How do you grip a protein surface where oily side chains lie right beside charged ones? That was the problem posed by this site on NrdR, a transcriptional repressor from Bacilli. Its helices offered methionines, valines and phenylalanines to cover, bordered by arginines and an aspartate that would need partners or water.

The target sequence was MEQTPLLVIKKNGTREEFNREKILKGVIRAAEKRPVTMEQMTGLVDDVERQLRQTGDNEVSSKDIGEAVMTRLSGIDDVAYIRFASVYRQFKDMNVFMKELQEMMARGNHHPDGPAPAPKQEKGKKK

We began from this 84-residue minibinder: MKISRRELEEFLERLKRIKEKYEENPEAFKEFVDELKSFADDMGKYYEDWRKFRRNLDDLEKNKPEILKKVLELFIFFFEALLE

Co-folded model of the target and the binder:
Amino acid sequence: MEQTPLLVIKKNGTREEFNREKILKGVIRAAEKRPVTMEQMTGLVDDVERQLRQTGDNEVSSKDIGEAVMTRLSGIDDVAYIRFASVYRQFKDMNVFMKELQEMMARGNHHPDGPAPAPKQEKGKKK
Amino acid sequence: MKISRRELEEFLERLKRIKEKYEENPEAFKEFVDELKSFADDMGKYYEDWRKFRRNLDDLEKNKPEILKKVLELFIFFFEALLE
């Protein structure tokens, strides 16, 4: 089976080859001392790589990679998710970190609200 | 008002001390929460979102006390990442 190189387009426009090991290291660090097994982490990275290759493009953005990891990590461990997000999105900003943390805690303060079936209500237009 | 690197290091040491005290005596939960409140008050001098967190602490203490240790661990992780 032929493996075409997958290129990662960074925010500054430069390209580098997709490096599975870099992603795995980031996930391992985020899951340190969490109940997340190495099998879960390697499987997550395998699933991300598979998803990116299925698009048919040989180039992906670093943003797409990070979002794919965070989506799957949020389903495994919420602490590991926040740790990965804080480093990957370059959140080294106290306000951004605190905002994300408070949004996570607010989801635990459930507010089961039935979805409104009328998202666009016109009361009348004034012009 | 800008927070200095030295101040961040002192805040990180304070977070680690809070964690150590609670691990040594988990029954002192009220003292643990009081220390978190004091920490959040001091951080609130630099960041508005810490004042918001401080306002929510009474509710968390009553309704979700188990999350506070998880939150402390996240604070320590983030402060260490800031200082790298």

All structures and binding effects here were computed, not measured, and may be mistaken. Each mutant was compared with the parent sequence, meaning the best design up to that point.

We start with W50Y, K52S, L74W and F78Y. On the target, W50 had touched M94 and M98; K52, Q102; L74, V79, I82, L101 and M104; and F78, F91, K92, M94 and F97. This mutant was predicted to bind worse and had no reliable pose. Tryptophan may have crowded position 74, though no substitution was isolated.

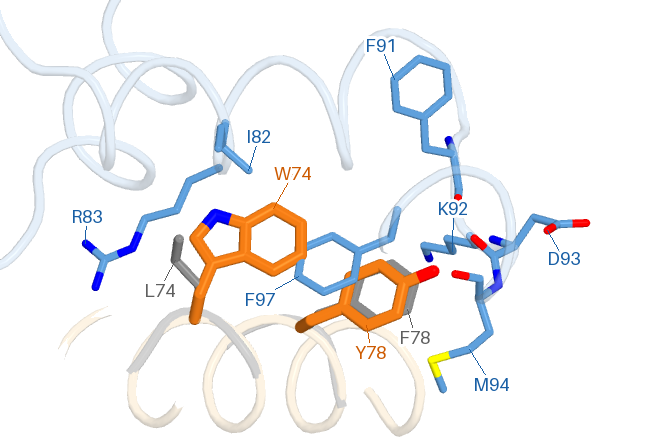
F78Y and L74W laid onto the parent pose near target I82, F91 and F97, with old side chains gray, new ones orange and target residues blue. In every panel, a dashed line is a polar contact in that particular model; the discussion ignores those that don't recur across predictions.

Next came L74Q, F77A, F79G and L82V. L74 had occupied that same hydrophobic patch, while F77 had covered target R83 and V87, F79 target M94, and L82 target K92. The prediction was worse binding, with no dependable placement. Together these substitutions removed much nonpolar surface, and glycine may have weakened the helix.

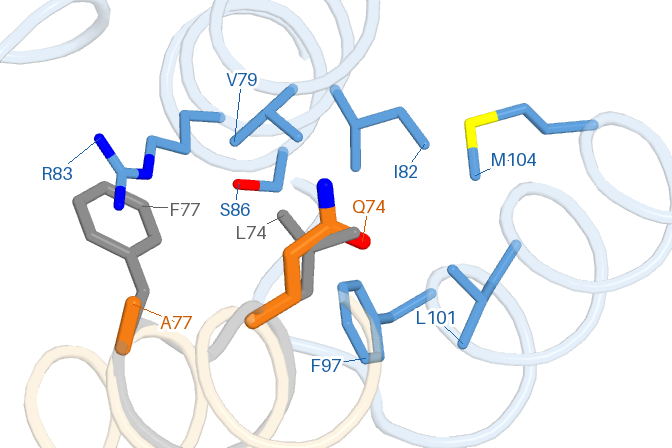
L74Q and F77A laid onto the parent pose near target V79, I82 and R83.

K52H, L74A and F75W altered the lysine against target Q102, the leucine against target V79 and I82, and a phenylalanine against target F97, M98 and L101. The combination was predicted to bind worse. No trustworthy pose emerged, so a poor fit for the larger ring at 75 was only a guess.

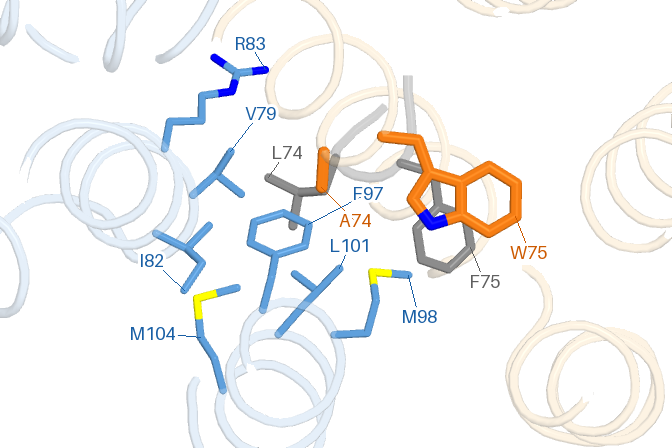
L74A and F75W beside target I82, F97, M98 and L101.

With F77R, F79M and A81D, we changed the rings on target R83, V87 and M94, plus an alanine grazing target K92. Predicted binding was worse, and the pose uncertain. An arginine facing target R83 could have been repelled, though the other substitutions may have contributed.

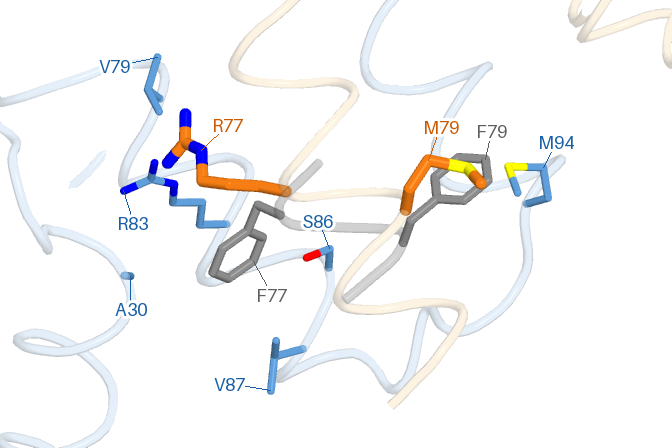
F77R and F79M laid onto the parent pose near target R83, V87 and M94.

Now consider D49I, V71I, F75L and F78Y. D49 had touched target M98 and made a backbone hydrogen bond with Q102; V71 had met target L101 and M105; F75 and F78 had flanked target F97. This mutant was predicted to bind better and became the parent sequence. I49 lay against target N95, M98 and K99, I71 kept the valine's partners, and L75 made only light contact. Y78 hydrogen-bonded to the backbone of target F91 while still packing. That bond and the oilier residue at 49 were plausible contributors, but neither was tested alone.

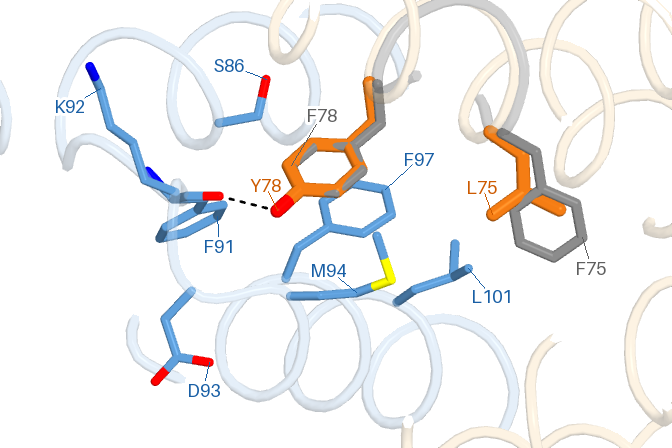
F78Y and F75L with target F91, M94, F97 and L101.

W50F changed only the ring resting on target M94 and M98. Binding was predicted to be better, and we carried it forward. F50 kept both methionines, while binder F53 and Y78 gained backbone hydrogen bonds with target Q102 and M94, respectively. Perhaps the smaller ring let its neighbors settle.

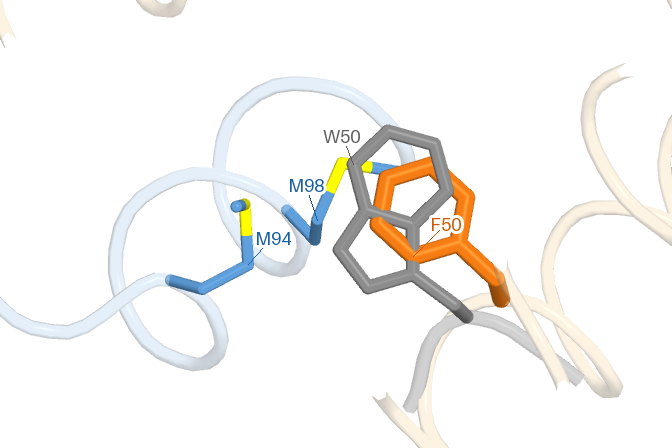
W50F against target M94 and M98.

Then came E48D, K52E and A81L. Of the old residues, only K52 had a steady contact, with target Q102. The mutant was predicted to bind better, and all three substitutions stayed. D48 remained unengaged and E52 kept Q102, while L81 reached target S86 and V87. That added packing may explain the gain, despite Y78 losing its bond to target M94, but it was not isolated.

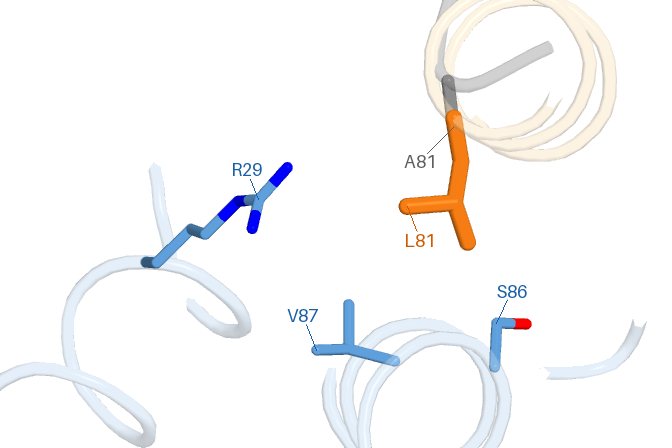
A81L near target R29, S86 and V87.

What about L74Q alone, replacing the leucine among target V79, I82, L101 and M104? It was predicted to bind far worse. Q74 hydrogen-bonded to target R83 but kept only L101 of that patch, and binder E73 lost a salt bridge to target R34. The hydrogen bond probably could not repay putting an amide in oily surroundings.

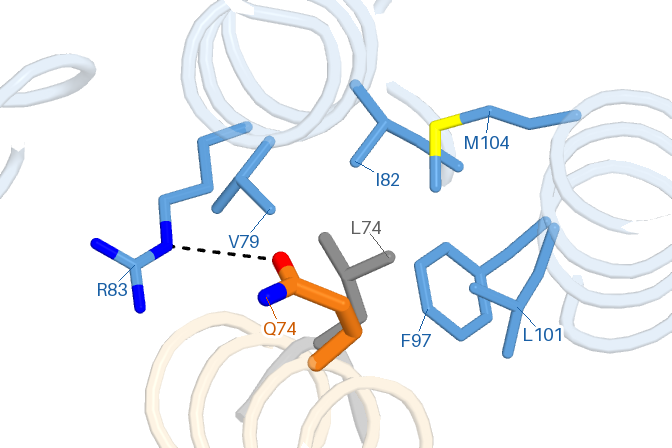
L74Q among target V79, I82, R83 and L101.

E84N replaced the binder's terminal glutamate, which had formed a salt bridge with target R29. Predicted binding was essentially unchanged, and we kept the parent sequence. N84 found no steady partner, suggesting that this probably exposed ion pair was worth little.

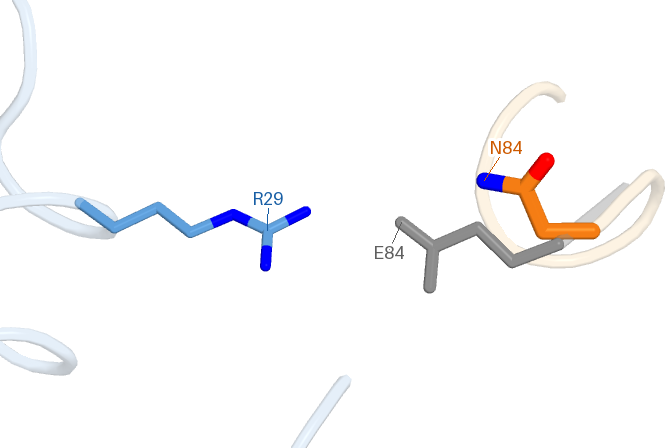
E84N beside target R29.

M43F, in helix 2, replaced a methionine that just brushed target M94. This mutant was predicted to bind about as well and was not kept. F43 did pack against M94, but other binder residues already covered it, perhaps leaving little to gain.

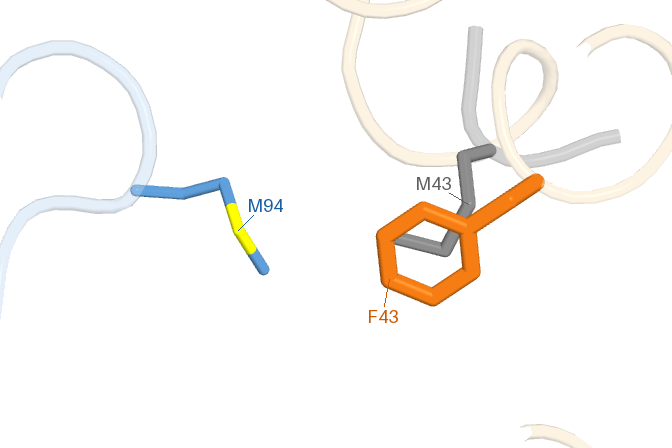
M43F beside target M94.

Y78D exchanged the tyrosine that had bonded to the backbone of target F91 and packed among F91, M94 and F97. Here the prediction was far worse binding. The new aspartate hydrogen-bonded to target S86 and touched F97, but lost F91 and M94. A small, charged group was probably a poor replacement for a ring in this hydrophobic pocket.

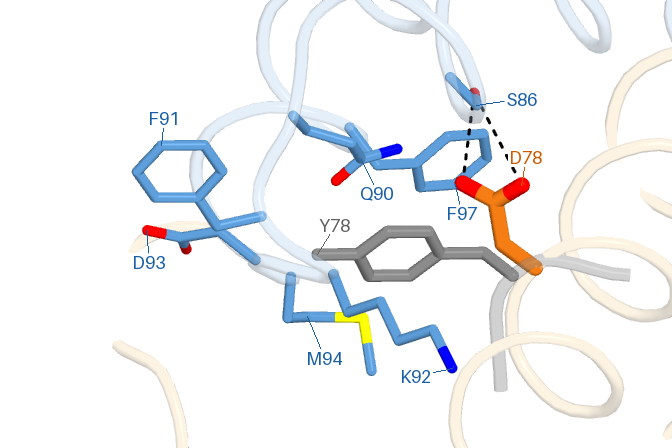
Y78D with target S86, F91, M94 and F97.

In M1P, L60V and I67K, only I67 had been in steady contact, with target G108. The mutant was predicted to bind worse. P1 stayed unengaged, V60 met target M105, and K67 hydrogen-bonded to the backbone of target M104 and R107. Meanwhile binder K70 lost packing on target D78, and E73 its bridge to target R34. Those losses may have outweighed the additions.

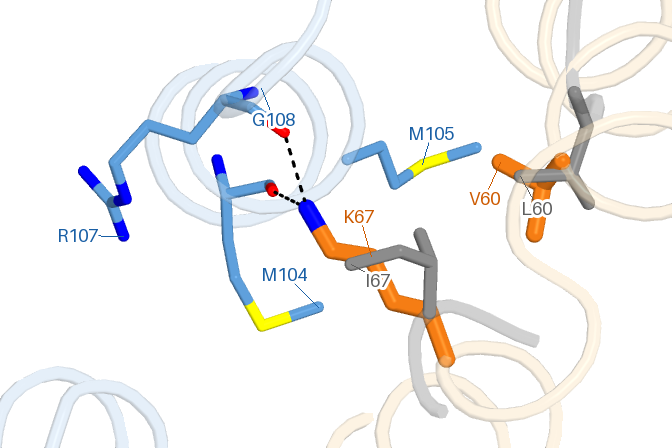
I67K and L60V near target M104, M105, R107 and G108.

L74A, on its own, shortened the leucine lying against target V79, I82, L101 and M104. It was predicted to bind better and gave us a new parent sequence. A74 only skimmed the patch, but binder L75 now packed against target F97, and F77 against target R29. A small nonpolar residue may have let helix 4 seat more comfortably. The earlier mutant containing L74A had therefore probably suffered from its other substitutions.

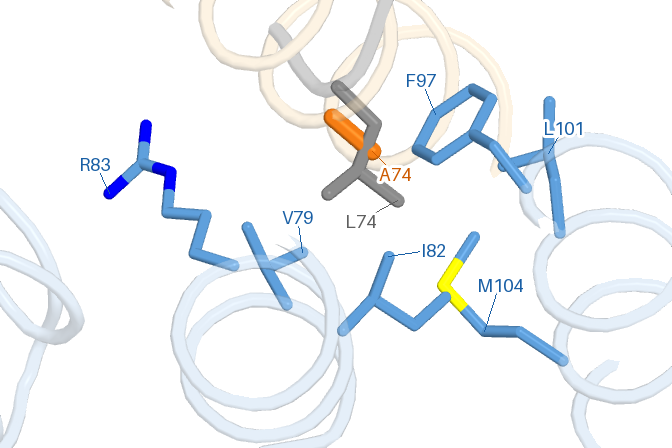
L74A facing target V79, I82, F97 and L101.

We then had F53K, E73T and L82I. F53 had packed against target M98, Q102 and M105, with a backbone hydrogen bond to Q102; E73 had paired with target R34; L82 had grazed target F91 and M94. Far worse binding was predicted. K53 lost M105 and the hydrogen bond, T73 lost the salt bridge, and the new isoleucine remained marginal. Either loss could have mattered.

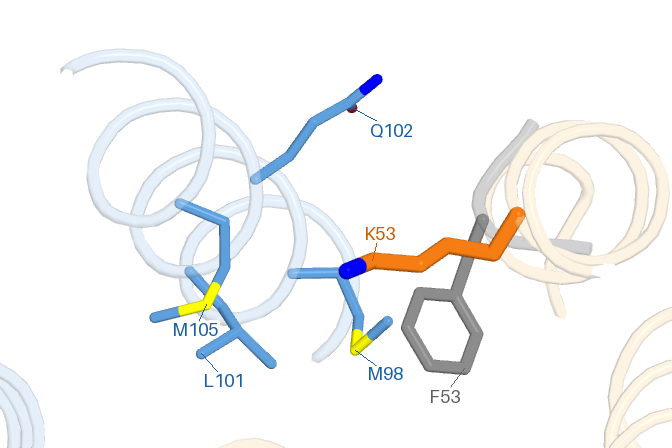
F53K with target M98, Q102 and M105.

F53R changed only that ring spanning target M98, Q102 and M105. This mutant was predicted to bind worse. R53 hydrogen-bonded to Q102 but left both methionines, suggesting that covering them mattered more than a polar contact.

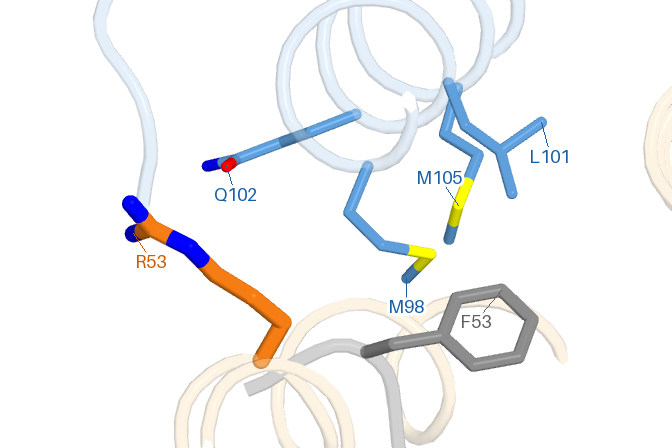
F53R with target M98, Q102 and M105.

F53E, N63D, K70R and A74F came together. F53 had covered those methionines, N63 had no steady partner, and A74 had skimmed its patch. K70 had paired with target D78 and packed against V79 and M104, close to the like-charged R34. The mutant was predicted to bind far worse, without a credible pose. Charge at 53 and bulk at 74 were both suspects.

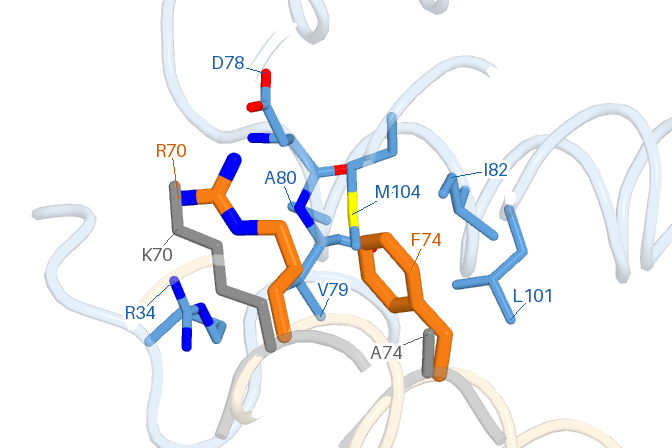
K70R and A74F laid onto the parent pose near target R34, D78, V79 and I82.

Take N56S, K64F, K70L and L81F. N56 had hydrogen-bonded to target Q102, K64 had been unengaged, K70 had paired with target D78, and L81 had covered target S86 and V87. Binding was predicted to be far worse. F64 reached target N109 and F81 kept the leucine's partners, but S56 lost Q102, and L70 retained only target V79. Losing those polar anchors was a likely cause.

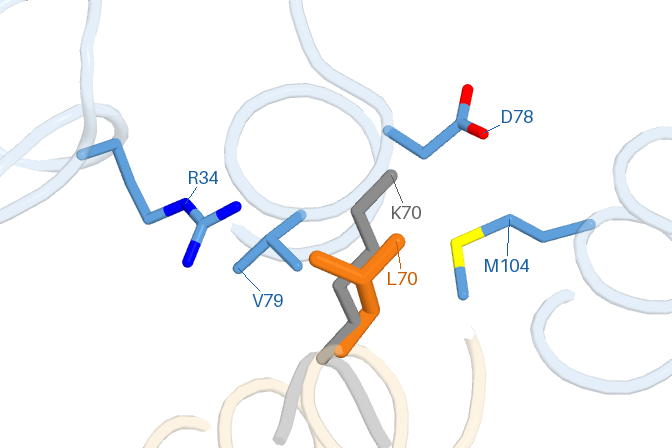
K70L among target R34, D78, V79 and M104.

K70E reversed the charge of the lysine that had paired with target D78 while sitting near target R34. The result was far worse predicted binding. E70 formed a salt bridge with R34 but gave up target D78 and M104, and binder E73 lost its own bridge to R34. The glutamate apparently displaced an existing partner while leaving the target aspartate without one.

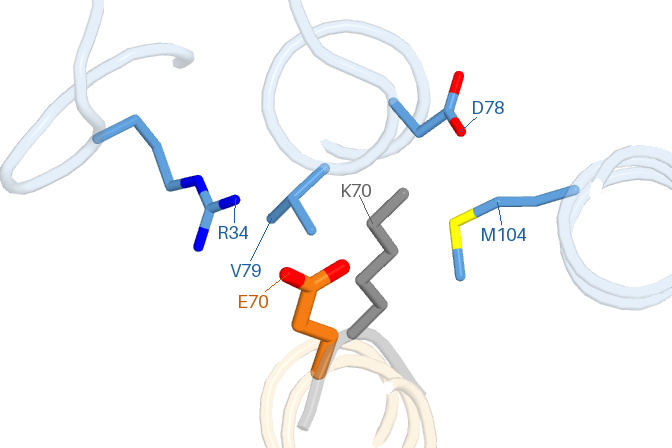
K70E among target R34, D78, V79 and M104.

Y47W, K70E, Y78F and L82I changed the tyrosine on target M94, the lysine on target D78, the tyrosine bonded to target F91, and the leucine grazing F91 and M94. This mutant was predicted to bind far worse. W47 kept M94, E70 again took R34 from binder E73, F78 lost F91, and both F78 and the new isoleucine touched target K92. K70E alone had been very costly, so the others could not be judged.

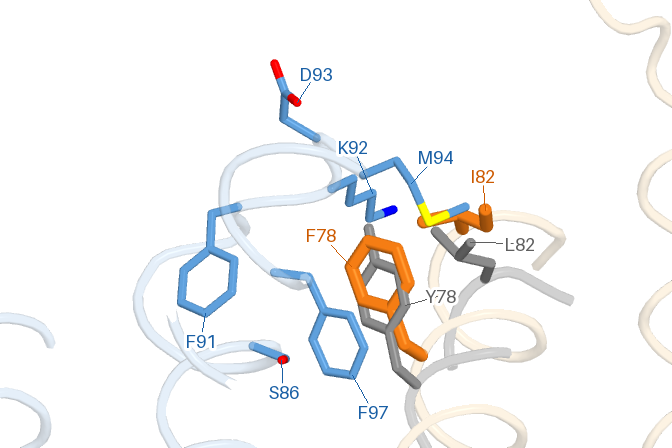
Y78F and L82I near target F91, K92, M94 and F97.

The best design overall was thus the L74A mutant, which also carried E48D, D49I, W50F, K52E, V71I, F75L, F78Y and A81L. It was predicted to bind far better than the starting design, with a confidently modelled interface.

Its sequence was MKISRRELEEFLERLKRIKEKYEENPEAFKEFVDELKSFADDMGKYYDIFREFRRNLDDLEKNKPEILKKILEALIFYFELLLE

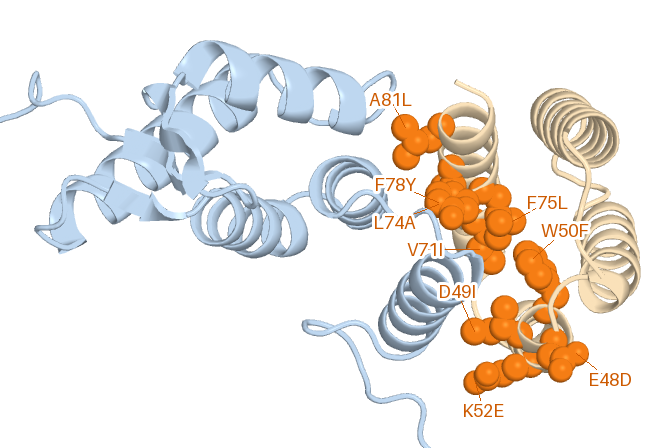
The whole final complex, with the target pale blue, the binder pale orange and side chains that differ from the start as orange spheres.

So what did this target want? The predictions favored hydrophobic cover for its methionines, with phenylalanine at binder 50 against M94 and M98, and at 53 against M98 and M105. On helix 4, they favored tyrosine at 78, reaching the backbone of target F91, and lysine at 70, pairing with target D78 while binder E73 served R34. At 74 they preferred a small, nonpolar alanine. Binder I49, I71, L75, F77 and L81 supplied further packing, though none was tested alone, while the substitutions at 43 and 84 made little difference.

The predictions argued against charge at 53 or 78, glutamate at 70, glutamine at 74 and, less certainly, large rings at 74. New hydrogen bonds or salt bridges repeatedly failed to improve predicted binding when they came at the expense of hydrophobic packing or an existing ion pair.